Editing a minibinder against a phage head-tail adapter protein

The target is a phage head-tail adapter protein: MIAGRMKYKLALLMPSTIENDFGEAKTTYEQTRIVNAERVKNNGRRSEEVGEHFPDYNAEFNIRDAHPVDENWRVQQLGGHLYTVTNIIPNIDKGMKTLICERVNE

The starting binder is: SFAFLLRQILIVLPKQMREFKREFRRVQRQGLSEEEMMEKLSKKASEFVDFDDEEFRLFFRATQGMVDQ

In silico complex, binder last:
Amino acid sequence: MIAGRMKYKLALLMPSTIENDFGEAKTTYEQTRIVNAERVKNNGRRSEEVGEHFPDYNAEFNIRDAHPVDENWRVQQLGGHLYTVTNIIPNIDKGMKTLICERVNE
Amino acid sequence: SFAFLLRQILIVLPKQMREFKREFRRVQRQGLSEEEMMEKLSKKASEFVDFDDEEFRLFFRATQGMVDQ
Repeated sequence: MIAGRMKYKLALLMPSTIENDFGEAKTTYEQTRIVNAERVKNNGRRSEEVGEHFPDYNAEFNIRDAHPVDENWRVQQLGGHLYTVTNIIPNIDKGMKTLICERVNE
Repeated sequence: SFAFLLRQILIVLPKQMREFKREFRRVQRQGLSEEEMMEKLSKKASEFVDFDDEEFRLFFRATQGMVDQ
């Protein structure tokens, strides 16, 4: 129903935590699938509300609800930036969900 | 572009691509029409990449080239 607006591809990266010999947790990421996504245009609303502009710091993506993803997963926009999923807002009526993401600085 | 997508599949999803190539060879041995092969393999490919129809046709051709080597 919104397939024409899903112009972006995201690689979904599942976290896995490995504990080293000193008890320190280290997170690695496994790529699981590449999905179609729509980028939400109003993600700058928070920045405008506080009077700051942070292009590319936050992103919101709509994906099909069936795709497995959860908080603390990462998503790599193909041709774009790497993000961490901080929250997920379901839209059951449309079979979709919104990934609320923050850019990963590397 | 499709070339960029294919490169990302090969780099990002190497396990899934290996499994898809194996399934491609298995289906190819069944002697099906190309259309029947595409229908079966499209279902398998959807497990790891959202393809539109044109993207899948190109992906099918690229995979055929890899397998036929």

All structures and binding effects described here come from computed predictions rather than measurements.

Problem 1. The starting binder is the first reference, the design an edit must beat to be carried forward. It has no reliable placement on the target, so the contacts of its Ile11, in helix 1, are unknown. Does Ile11Arg reduce its predicted affinity?

Solution. No, predicted affinity seems steady. Trading a hydrophobic side chain for a long, positive one leaves the placement unresolved, and the edit is not kept.

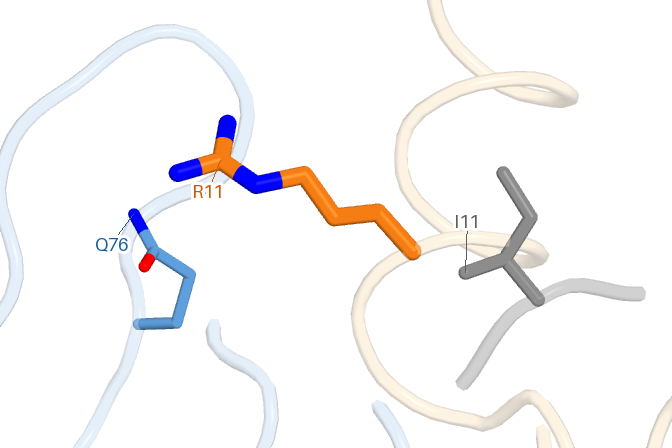
Ile11Arg is shown with target Gln76, with the old side chain in gray, the new one in orange and the target in blue. Throughout, dashed lines are the polar contacts of just the one model drawn; some don't hold up in repeat predictions, and the text doesn't count them.

Problem 2. Binder Gln16 sits in helix 2 and Phe48 in helix 3, neither with known target partners. Should Gln16Ser + Phe48Asn be considered a gain-of-binding variant in the model?

Solution. No, it is predicted to lose binding. Both side chains shrink and an aromatic ring is lost, but with no dependable complex and two edits at once, the cause stays open.

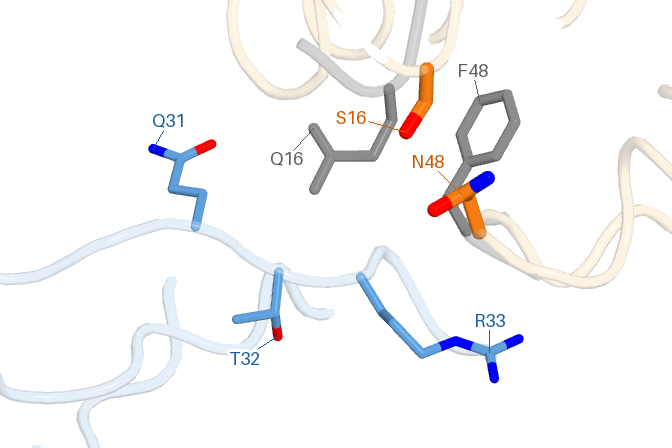
Gln16Ser + Phe48Asn is shown with target Gln31, Thr32 and Arg33.

Problem 3. Phe48Glu + Asp50His adds an acid to binder helix 3 and removes one from the following loop, where contacts are also unknown. Would the pair be expected to disrupt binding?

Solution. Yes, modelled binding is weakened. The variant has no trustworthy placement either, so no contact explains the decline.

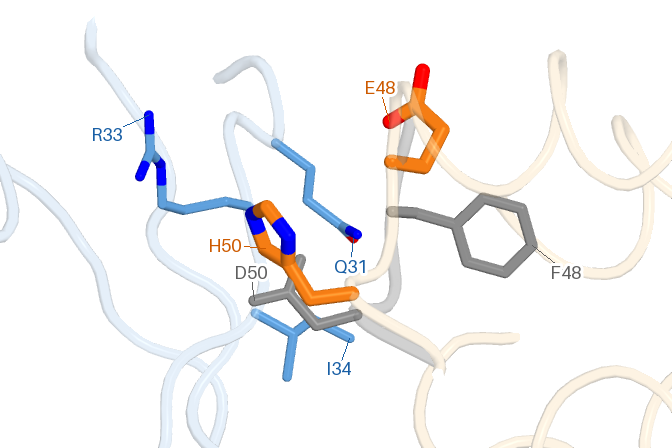
Phe48Glu + Asp50His is shown with target Gln31, Arg33 and Ile34, the old binder overlaid on the new pose.

Problem 4. Asp50Trp replaces the same small loop acid with a bulky aromatic side chain. Will it let the modelled binder engage the target more strongly?

Solution. No, less strongly, by prediction. How the two proteins meet remains uncertain, and the starting binder stays the reference.

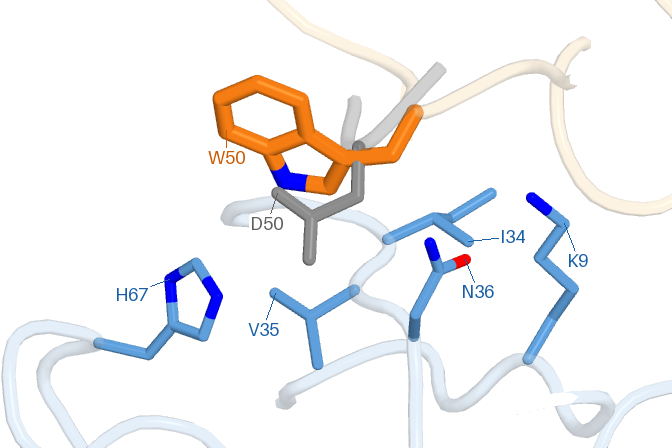
Asp50Trp is shown with target Lys9, Ile34, Val35, Asn36 and His67.

Problem 5. Ile9Ala trims a hydrophobic residue in binder helix 1 whose target contacts are undetermined. Does it reduce predicted affinity?

Solution. Yes, predicted affinity seems to decrease. Isoleucine may help the binder's helices pack together, but there is no settled interface to explain the loss.

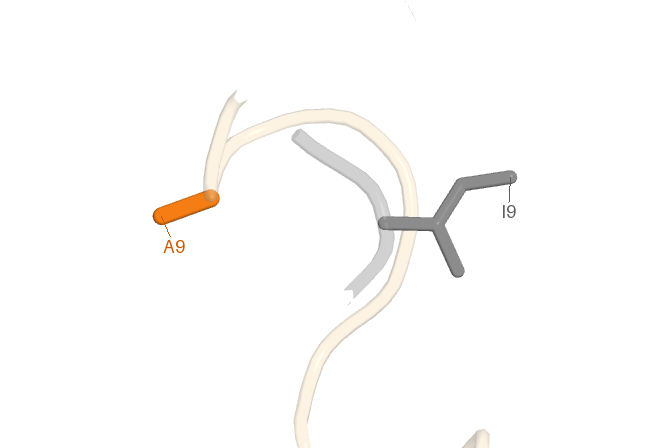
Ile9Ala is shown with the old binder overlaid on the new pose and no target residue close enough to draw.

Problem 6. Leu13Ser + Gln16Val makes a binder loop residue polar and a helix 2 residue hydrophobic. Neither has established partners in the reference. Should this count as a predicted gain of binding?

Solution. No, the computed effect is about neutral. The variant does take up a defined position, with Ser13 hydrogen bonding to target Gln31 and Val16 grazing the same residue. That brings no net advantage, and neither edit is kept.

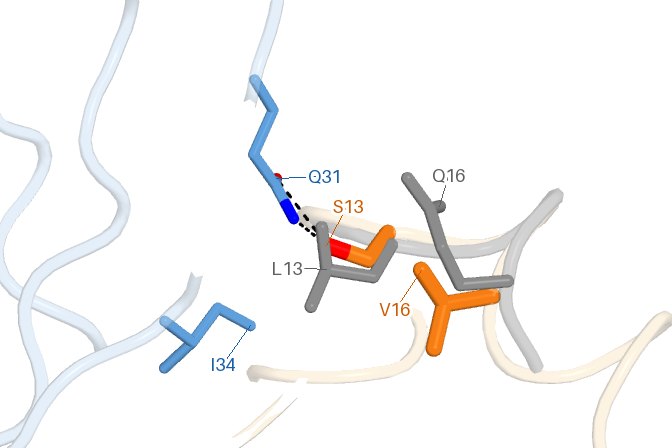
Leu13Ser + Gln16Val is shown with target Gln31 and Ile34, the old binder overlaid on the new pose.

Problem 7. Binder Phe51 lies in the loop after helix 3, with no assignable contacts. Would Phe51Leu, which exchanges its ring for a smaller branched side chain, disrupt modelled binding?

Solution. No, it greatly enhances predicted binding, and the variant becomes the reference. The binder now has a well-defined position, although Leu51 makes no lasting contact with the target. The benefit is probably indirect: leucine may let the loop settle so that neighboring Val49 and Asp50 lie against the target strand carrying Ile34.

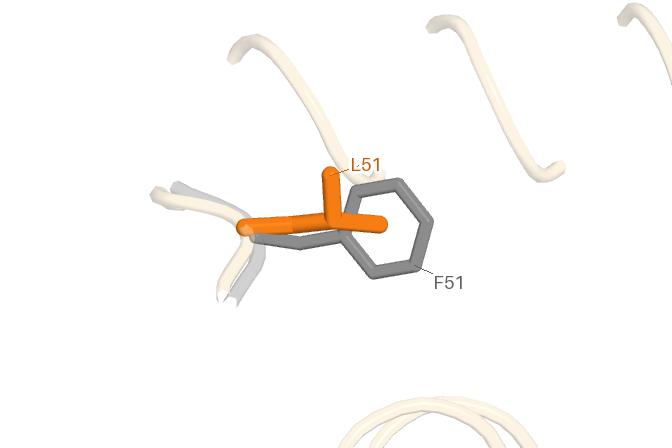
Phe51Leu is shown with no target residue close enough to draw.

Problem 8. Binder Leu58, in helix 4, has no persistent target contact in the new reference. Will Leu58Met let the binder engage more strongly in the model?

Solution. No, it is predicted to engage about as strongly. Methionine also stays out of the interface, and one hydrophobic side chain presumably stands in for another of similar size. Leu58 is retained.

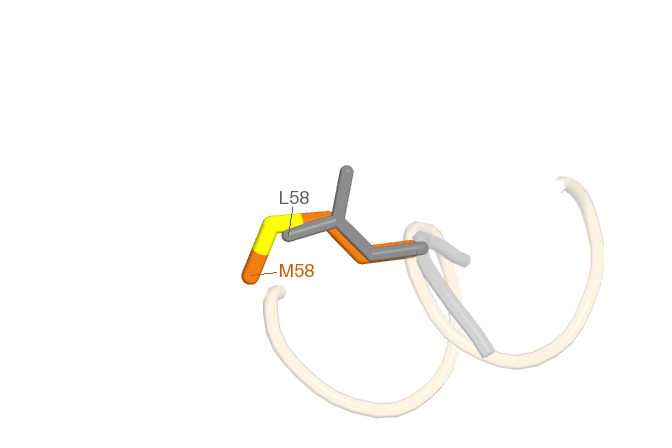
Leu58Met is shown with no target residue within drawing distance.

Problem 9. Ile11Arg is now made on the reference carrying Leu51, where Ile11 of helix 1 has no stable target partner. Does it reduce predicted affinity?

Solution. Yes, predicted affinity falls sharply, and the binder loses its defined position. No lost side-chain contact with the target accounts for this, though isoleucine may support the binder's own structure. The same edit probably looked harmless in the first trial because there was no settled interface to lose.

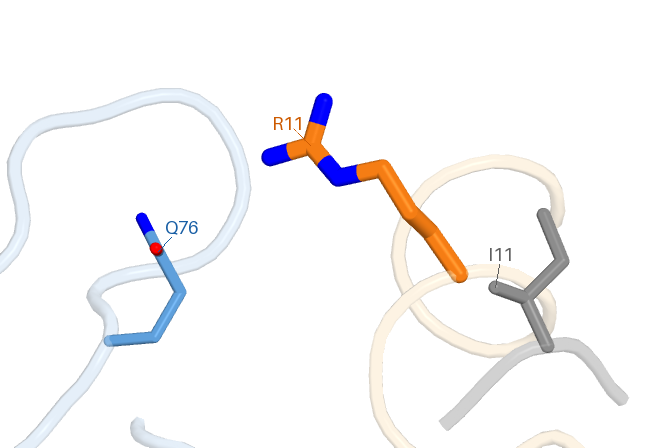
Ile11Arg is shown with target Gln76.

Problem 10. Binder Leu5, in helix 1, rests against target Lys9. Should Leu5Phe be considered a predicted gain-of-binding variant?

Solution. No, it loses much of its modelled binding and can no longer be placed reliably. Leucine can fit along the hydrocarbon stem of a lysine, and a broad, rigid ring may be too large for that space.

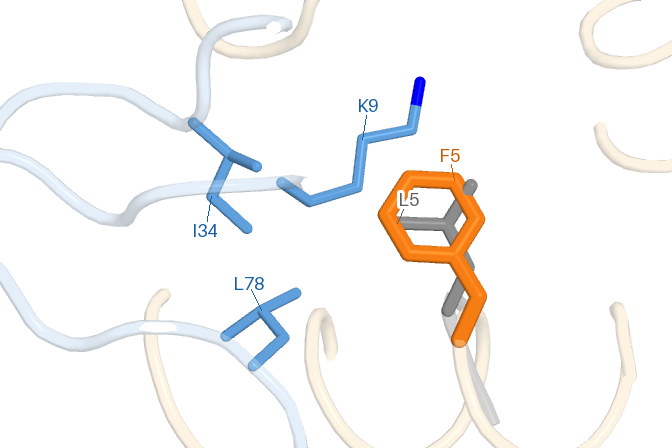
Leu5Phe is shown with target Lys9, Ile34 and Leu78.

Problem 11. Binder Phe4, in helix 1, lies against target Leu78 and Gly79. In the binder's loop, Asp50 hydrogen bonds through its backbone to target Lys9 and the Ile34 backbone. It also contacts target Val35 and Asn36, and hydrogen bonds to the Asn36 backbone and His67. Would Phe4Met + Asp50Leu disrupt predicted binding?

Solution. Yes, predicted binding is severely disrupted, leaving no clear placement. Leucine's side chain cannot form hydrogen bonds, and methionine lacks a flat ring to cover the target loop. Either edit, or both, could be responsible.

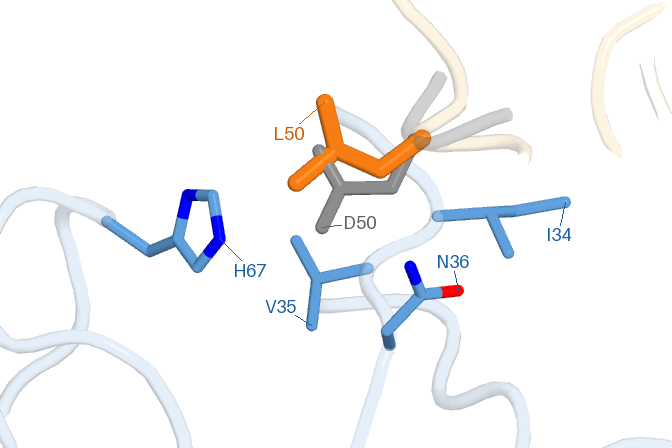
Asp50Leu is shown with target Ile34, Val35, Asn36 and His67.

Problem 12. Val49, in the binder's loop, nestles against target Ile34. Will Val49Met let the modelled binder engage more strongly?

Solution. No, far less strongly, by prediction, and the arrangement of the complex becomes uncertain. Both side chains are hydrophobic, so shape is the likely issue: compact valine may fit where a long, flexible methionine crowds the adjacent backbone hydrogen bonds.

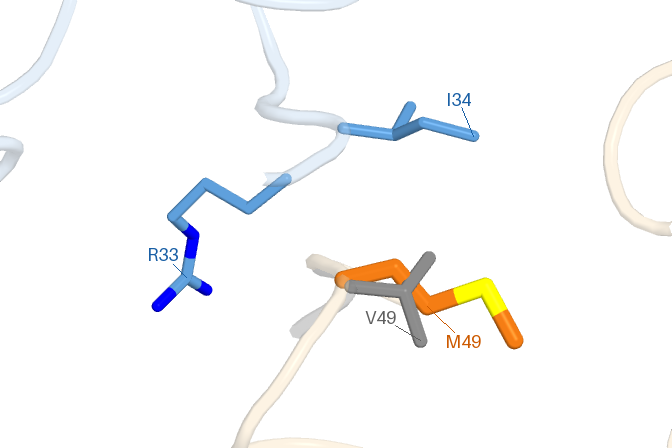
Val49Met is shown with target Arg33 and Ile34.

Problem 13. Ile11Lys places a flexible, positive side chain in binder helix 1, where isoleucine has no regular target contact. Does it reduce predicted affinity?

Solution. Yes, computed affinity drops steeply. Lys11 finds no lasting partner, and a new hydrogen bond from the backbone of binder Ser46 to target Arg33 does not compensate. Since arginine also harms this reference, position 11 may need a hydrophobic residue for reasons internal to the binder.

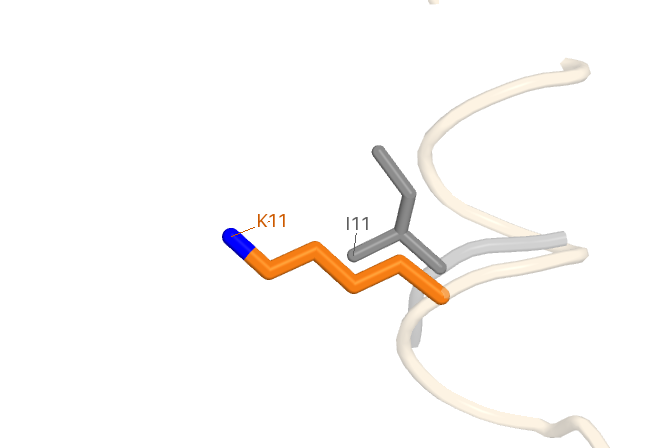
Ile11Lys is shown with no target residue near enough to include.

Problem 14. Asp50Glu + Thr63Val lengthens the binder's loop acid, which contacts target Lys9, Ile34, Val35, Asn36 and His67. It also removes a hydroxyl from a helix 4 residue outside the interface. Should it be considered a gain-of-binding variant in the model?

Solution. Yes, it gains predicted binding, and both edits enter the reference. Glu50 preserves the aspartate's contacts and adds a salt bridge to target Arg64, while Val63 makes no consistent contact. The reach of one extra methylene is the likely explanation, although this trial alone cannot separate the edits.

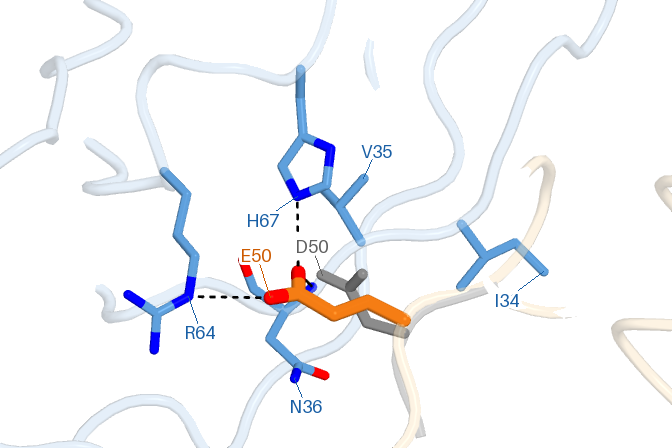
Asp50Glu is shown with target Ile34, Val35, Asn36, Arg64 and His67.

Problem 15. Binder Phe48, in helix 3, shares a backbone-to-backbone hydrogen bond with target Ile34, and the binder's loop residue Leu51 now just brushes target Lys9. Would Phe48Trp + Leu51Gln be expected to disrupt binding?

Solution. Yes, modelled binding is badly disrupted, and no dependable placement remains. A larger ring at 48 or a polar amide at 51 could distort the segment that pairs with the target strand, but their effects cannot be told apart.

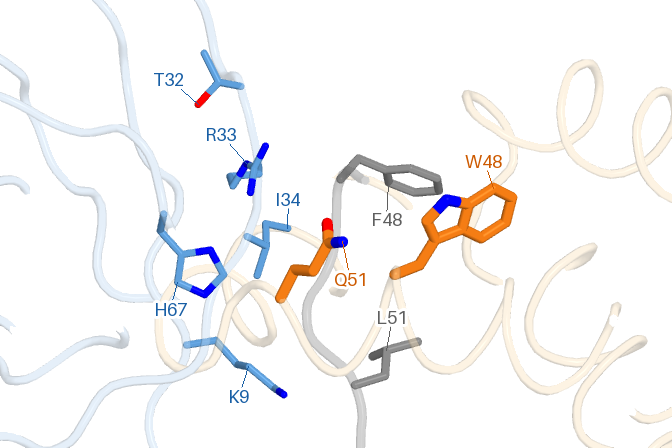
Phe48Trp + Leu51Gln is overlaid on the earlier design's pose, with target Lys9, Thr32, Arg33, Ile34 and His67.

Problem 16. The binder's loop residue Glu50 lies along target Ile34 to Asn36, hydrogen bonds to Lys9 and His67, and pairs with the charge of Arg64. Will Glu50Tyr let the binder engage more strongly in the model?

Solution. No, it is predicted to engage far less strongly, and its position becomes unclear. Tyrosine can hydrogen bond, but it lacks the charge for a salt bridge, and its ring probably fits this polar site poorly.

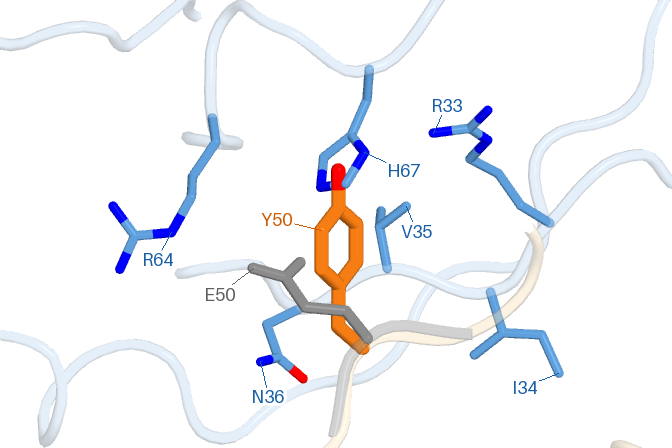
Glu50Tyr is overlaid on the earlier design's pose, with target Arg33, Ile34, Val35, Asn36, Arg64 and His67.

Problem 17. Glu50Asp shortens the binder's loop acid that reaches target Arg64 and His67, while binder Val63 stays in place. Does it reduce predicted affinity?

Solution. Yes, predicted affinity decreases greatly. Asp50 keeps the other contacts but loses the salt bridge to Arg64. Because only position 50 changes, this trial isolates the value of glutamate and suggests that the negative charge needs enough reach to meet its partner. Glu50 stays.

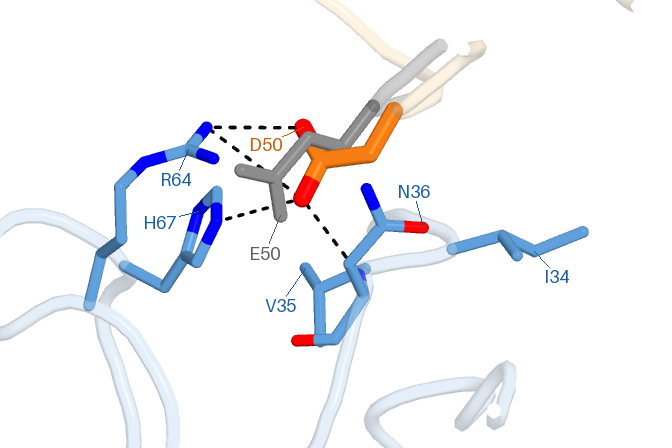
Glu50Asp is shown with target Ile34, Val35, Asn36, Arg64 and His67.

Problem 18. Binder Val12, in helix 1, sits against target Gln31. Should Val12Arg be considered a predicted gain-of-binding variant?

Solution. Yes, it gains modelled binding and becomes the reference. Arg12 still lies against target Gln31, now hydrogen bonds to it, and also reaches target Ala11 and Leu78. Arginine probably suits this mixed surface because its long stem covers nonpolar groups while its tip donates hydrogen bonds.

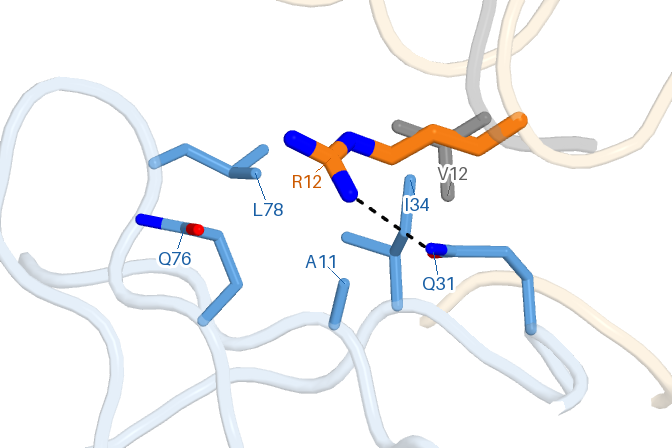
Val12Arg is shown with target Ala11, Gln31, Ile34, Gln76 and Leu78.

The best design overall carries Val12Arg + Asp50Glu + Phe51Leu + Thr63Val. It is predicted to bind far better than the starting binder, through a confidently modelled interface.

Its sequence is: SFAFLLRQILIRLPKQMREFKREFRRVQRQGLSEEEMMEKLSKKASEFVELDDEEFRLFFRAVQGMVDQ

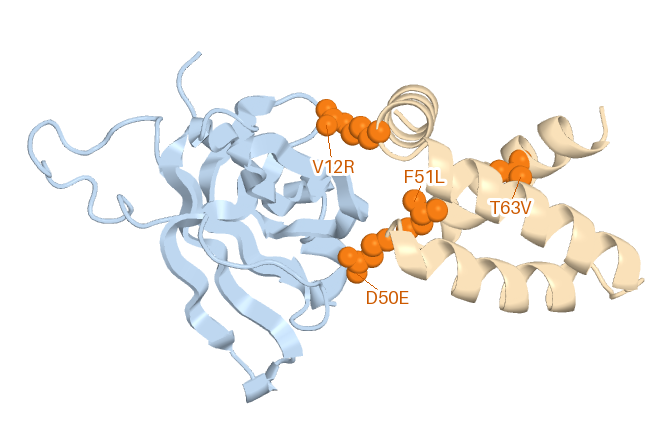
The whole final complex is shown with the target in pale blue, the binder in pale orange and the side chains that differ from the start as orange spheres.

The predictions favor a binder that pairs its backbone with the target strand at Ile34, using binder positions 48 and 50. Position 50 does best with glutamate, which hydrogen bonds to target His67 and the Asn36 backbone and is long enough to reach Arg64. Around it, the favored arrangement keeps Phe48, a compact Val49 against target Ile34, and leucine rather than phenylalanine at 51, apparently to shape the loop.

Binder helix 1 supplies a second patch, with Phe4 against target Leu78 and Gly79, Leu5 against target Lys9, and a long, hydrogen-bonding Arg12 across target Ala11, Gln31 and Leu78. Other contacts are modelled but never tested singly: binder Gln8 meets target Leu78, binder Leu13 lies along target Gln31 to Ile34, and binder Glu55 forms a salt bridge with target Lys9.

The predictions disfavor a shorter acid or an aromatic side chain at binder position 50, methionine at 49 and phenylalanine at 5. They also disfavor a positive charge at 11, even though that position has no lasting contact with the target.